# Mutating a minibinder against a bacterial DUF3237 protein

The target, a bacterial DUF3237 domain-containing protein: MKDHKFQMIRIGVPQAGATVRFTGETEKSYSRIRGIFVALPDPKIEYGATLSFKVGGQDVFDDDHDVRLITCGQGVAPNDKFFRFEEKLEASGNAFEGRYSDPSIEGVSYPYEAKVFLWLVNEEE

The starting minibinder, 91 residues long: LSERMQQRVRIAARLPPDEFEEHMAKRLVTMFKRAYKRAKGNKRKQRKVVRRYLRRLREYKKELPDIEDPKVRRMVERMLERTMRVLRKYQ

The predicted pose of the binder on its target:
């Protein structure tokens, strides 16, 4: 078993201004979520996109204003791409849910896919 | 720098000062308030939550001199001080 994994959540955004709800379960074989980042096809979308995220009943982001905190600029090293949580969040198959909101920025092509990556580790990492 | 402070430095480099302060302080306050609310009905546990978060913030403040960029250092300092002001109201 690998000591870490990046679990991808694909969010299809059908049109400008859409709010898209998503759900899933963390991978069962990993105990903790260490971090998160959002990959967007057009960097302009970062300016105004929002994400909420809850795992195992714990609301990680209380409002929808945090996308620029959890995205990265170009040229960022892989280990630096992730926003690392202050507390360890339990994985181990816990259900997650969230909401992604598109900022309706001019020049963005729709539909597009936002990708949310969860950095999963075992407790010792 | 600790991993958490390196992260704050990277984010501070990408955001305007006022947005950095507001968003990052709000996130820490929200995490604190959630932990505080979970201890509702137990004043001893609530005091422990306040002390734990304030101690963590004071430890981060000790790392400020290691931030090379003075602008980023000030941004992080202001964010930490804003968070601590909120938490002190719960003492």

The target site combines a hydrophobic patch (V60, F61, L69, F83, F85) with many acidic residues, including E46, D62, D66, E86 and E87. Its R68 and R84 supply positive charge. Three binder helices face this surface.

All structures and binding effects here are computed, not measured in a laboratory. Each round mutates the incumbent, the best binder design so far.

## Round 1: R27Y

If we introduce R27Y, does binding go down?

Prediction: No, it goes up. On helix 2, arginine rests against target F83. Tyrosine keeps that contact, reaches F61 and E86, and hydrogen-bonds to the E86 backbone. Its ring probably suits the aromatic patch better. R27Y is carried forward.

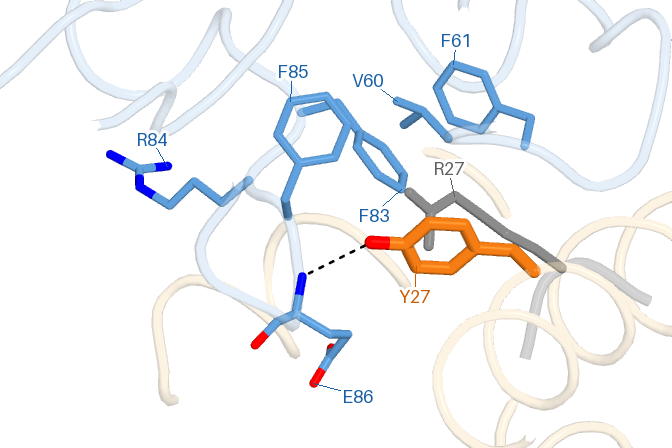
R27Y, with the old side chain in gray, the new in orange, and target residues including F61, F83 and E86 in blue. Dashes in these pictures mark polar contacts in a single prediction; some don't hold up in repeat predictions, and the text doesn't count them.

## Round 2: K26L

Does K26L retain, exceed or fall short of the incumbent's binding?

Prediction: It falls far short. This helix 2 lysine forms a salt bridge with target D62, which leucine cannot do. Losing that charge is a plausible cause, though the variant has no reliable bound structure to inspect.

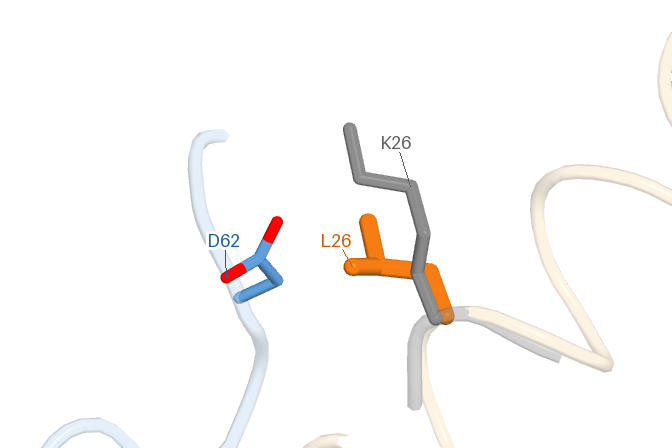
K26L, overlaid on the incumbent's pose beside target D62.

## Round 3: L15R

Does L15R hurt binding?

Prediction: Yes, severely. In the loop after helix 1, leucine lies against target R68 and L69. The variant cannot be placed with confidence, but arginine would presumably trade a nonpolar contact for repulsion from R68.

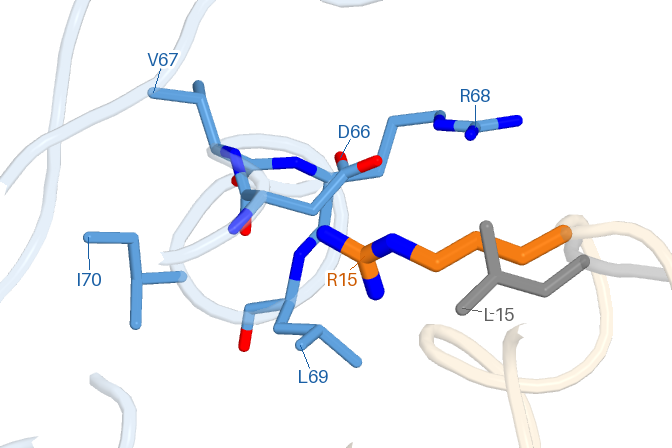
L15R, overlaid on the incumbent's pose near target R68 and L69.

## Round 4: E19V

With E19V, does binding drop?

Prediction: No, it rises sharply. The helix 2 glutamate pairs with target R68 but also sits near the negative D66. Valine gives up the salt bridge and settles against D66, while binder H23 gains contacts with target H65 and D66, including a backbone hydrogen bond. Relieving repulsion seems to outweigh the lost pairing. E19V joins R27Y.

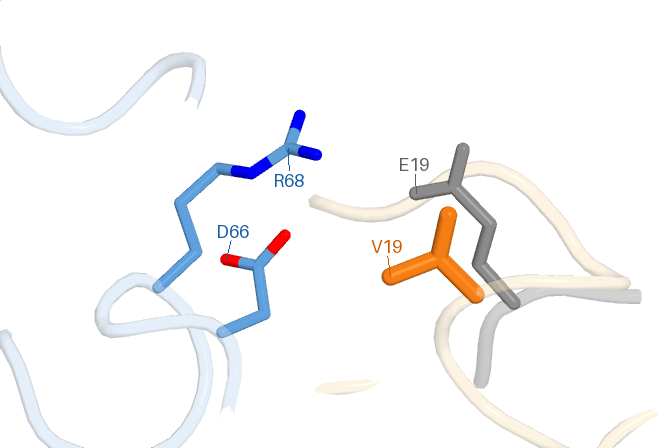
E19V with target D66 and R68.

## Round 5: R52Y

Does R52Y match, beat or trail the incumbent?

Prediction: It trails by a wide margin. The helix 3 arginine pairs with target E87, and neutral tyrosine probably cannot replace that attraction. No dependable binding arrangement emerges for the variant.

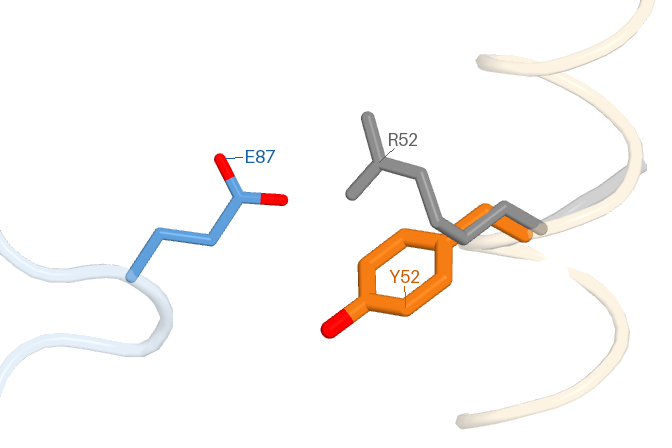
R52Y, overlaid on the incumbent's pose beside target E87.

## Round 6: E3K

Does E3K harm binding?

Prediction: Yes, greatly. Early in helix 1, glutamate forms a salt bridge with target R84. Lysine may turn attraction into repulsion, although the variant's placement is too uncertain to confirm this.

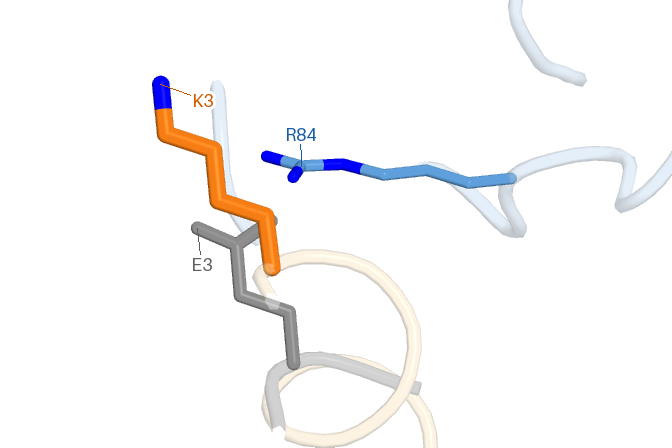
E3K with target R84.

## Round 7: R4M

If we make R4M, does binding weaken?

Prediction: No, it strengthens. The helix 1 arginine hydrogen-bonds to the backbone of target F85. Methionine instead lies against target R84, as binder Q7 now does too. A neutral, flexible side chain may be an easier neighbor for that positive residue. The incumbent becomes R4M/E19V/R27Y.

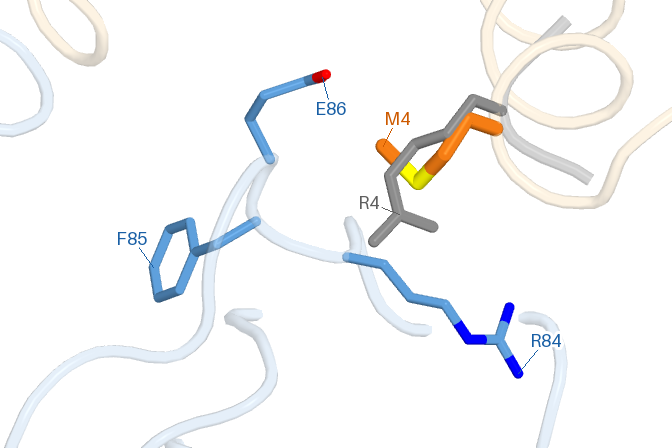
R4M with target R84, F85 and E86.

## Round 8: R14W

Does R14W retain, exceed or fall short of the incumbent's binding?

Prediction: It falls short. This helix 1 arginine pairs with target E46 and hydrogen-bonds to T71 and the R68 backbone. Tryptophan touches these residues but keeps only the bond to R68. Added bulk apparently cannot replace the polar network.

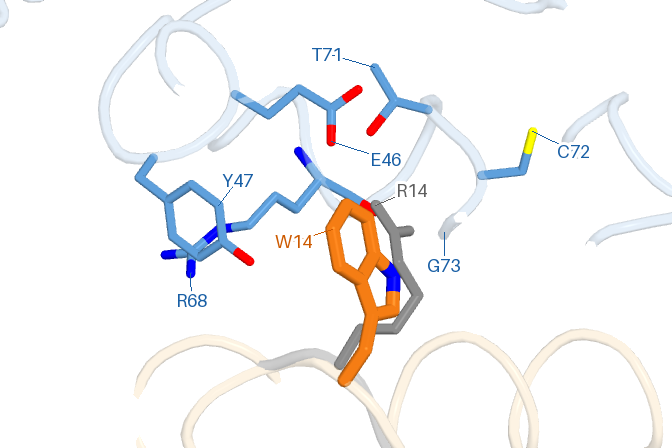
R14W with target E46, R68, T71, C72 and G73.

## Round 9: R8K

Does R8K hurt binding?

Prediction: No, it is essentially unchanged. Lysine preserves the salt bridge from helix 1 to target E86, suggesting that either positive residue serves. The incumbent keeps R8.

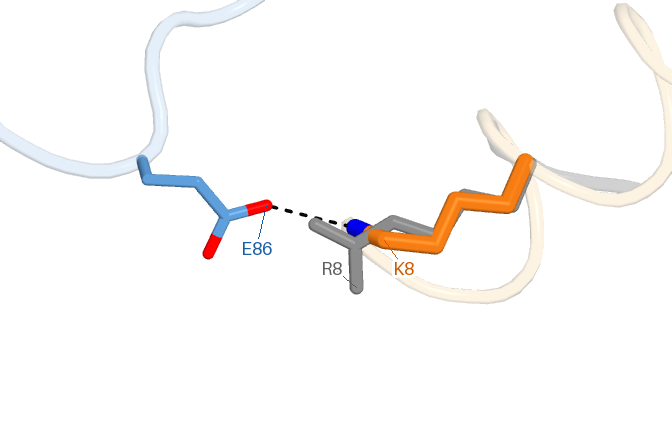
R8K with target E86.

## Round 10: R38K

If we introduce R38K, does binding fall?

Prediction: No, it holds steady. The helix 2 arginine hydrogen-bonds to target Q58, whereas lysine finds no lasting partner. That bond looks dispensable, but with no gain, R38 stays.

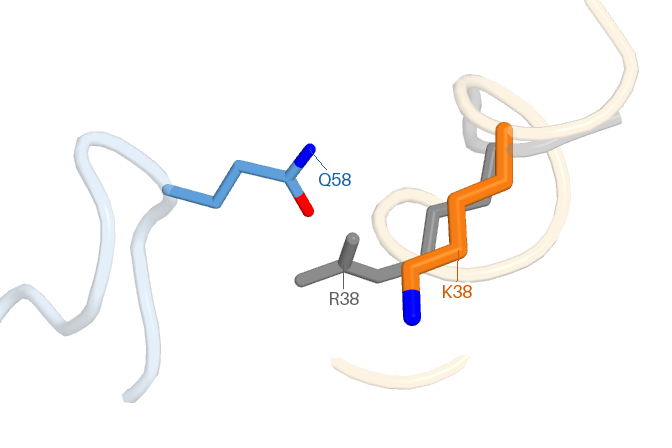
R38K with target Q58.

## Round 11: Y27A

Does Y27A match, beat or trail the incumbent?

Prediction: It trails. Tyrosine now spans target V60, F61, F83, F85 and E86. Alanine touches only F61 and loses the hydrogen bond to the E86 backbone. Other binder residues pick up contacts, but these do not seem to make up for the ring.

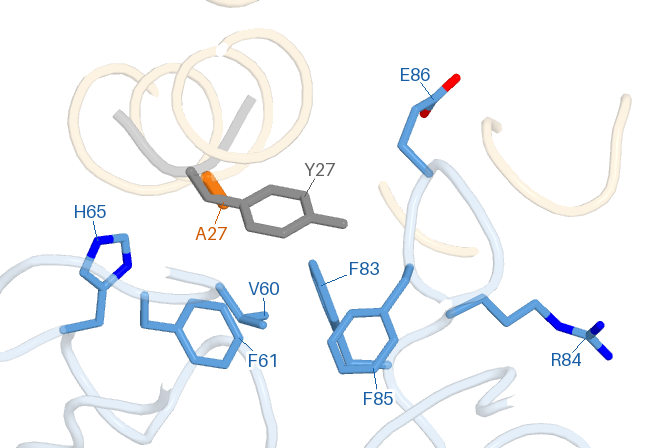
Y27A with target V60, F61, F83, F85 and E86.

## Round 12: M31K

Does M31K weaken binding?

Prediction: Yes, it does. The helix 2 methionine lies along target E86 and E87. Lysine keeps these contacts and adds a salt bridge to E86, so the local picture does not explain the decline. Losses elsewhere may matter: binder R14 no longer pairs with target E46, and binder M4 and I11 part from target R84 and L69, respectively.

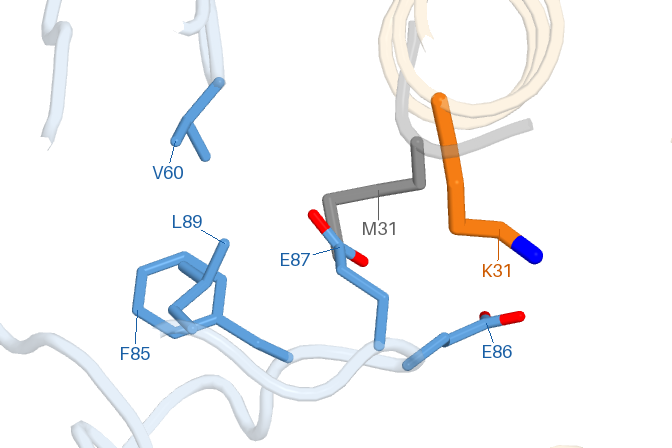
M31K with target E86 and E87.

## Round 13: E3D

With E3D, does binding go down?

Prediction: No, it stays about level. By now, glutamate only grazes target R84. The shorter aspartate keeps the negative charge and forms a salt bridge there, without clear benefit. E3 remains.

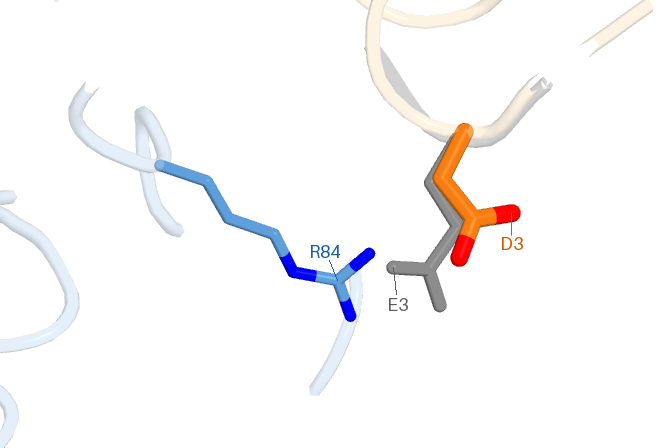
E3D with target R84.

## Round 14: L15H

Does L15H retain, exceed or fall short of the incumbent's binding?

Prediction: It falls short. Like leucine, histidine touches target R68, and it also reaches L69 and hydrogen-bonds to the R68 backbone. However, binder R14 loses its own bond to that backbone. Together with L15R, this suggests that the loop position prefers a nonpolar side chain.

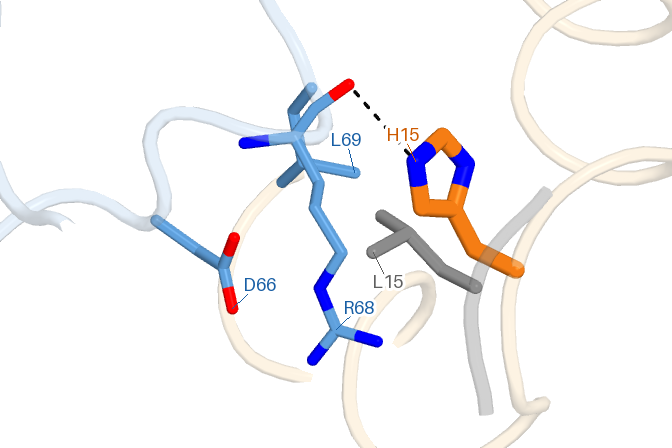
L15H with target D66, R68 and L69.

## Round 15: R10K

Does R10K harm binding?

Prediction: No, it hardly changes. The helix 1 arginine only brushes target D80, and lysine makes no persistent contact, so there is probably little to lose. R10 is kept.

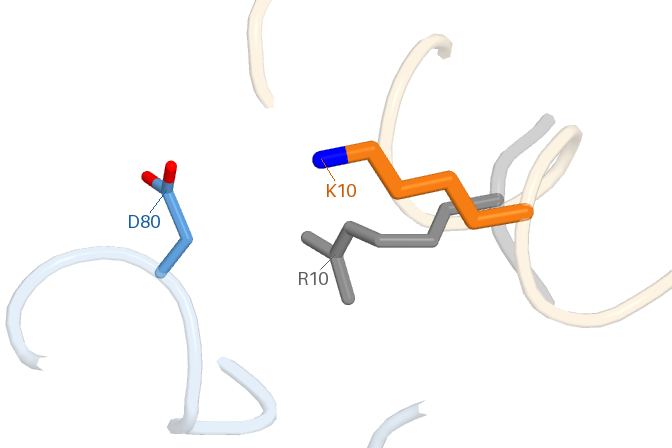
R10K with target D80.

## Round 16: R56K

If we make R56K, does binding drop?

Prediction: No, it holds steady. From helix 3, either side chain rests on target E86 and forms salt bridges with E86 and E87. Charge appears to matter more than exact shape, and the incumbent stands.

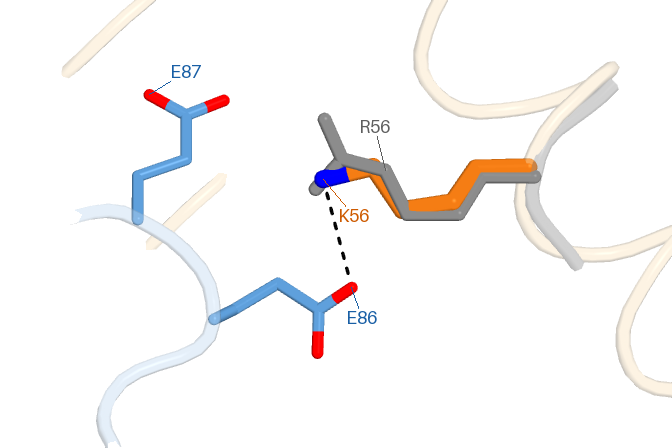
R56K with target E86 and E87.

## R4M/E19V/R27Y and what this target wants

The best design in the series is R4M/E19V/R27Y, which has a confidently modelled interface and is predicted to bind far better than the start.

Its sequence: LSEMMQQRVRIAARLPPDVFEEHMAKYLVTMFKRAYKRAKGNKRKQRKVVRRYLRRLREYKKELPDIEDPKVRRMVERMLERTMRVLRKYQ

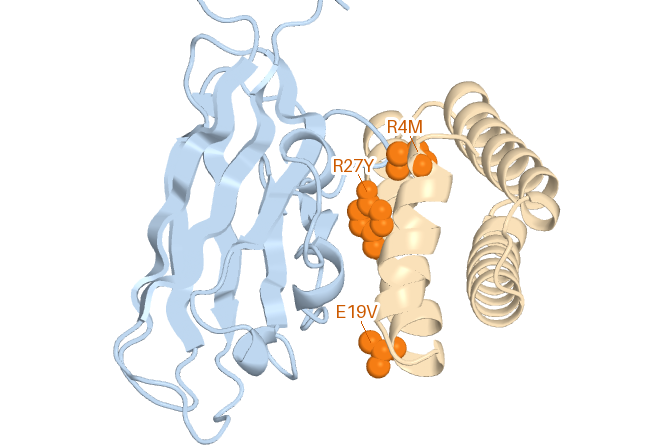
The final complex, with the target in pale blue, the binder in pale orange, and the R4M/E19V/R27Y side chains as orange spheres.

The predictions favor a large aromatic residue at binder position 27, where tyrosine covers the target's phenylalanine patch and outperforms both arginine and alanine. They also favor nonpolar side chains against certain charged target residues: binder M4 on R84, L15 on R68, V19 on D66, and M31 along E86 and E87.

Positive charge is favored at specific places, with binder R14 facing target E46, K26 facing D62, and R52 facing E87. Arginine and lysine do about equally well at binder positions 8 and 56, while the contacts at 10 and 38 seem to contribute little. Position 3 accepts either acidic residue.

The models argue against placing like charges together, as with glutamate at binder position 19, lysine at 3 or arginine at 15. They also disfavor histidine at 15 and swapping the salt bridges at 14, 26 or 52 for neutral bulk. Even on this acidic site, an added salt bridge can come with weaker predicted binding, as in M31K, so each mutation is best judged across the whole interface.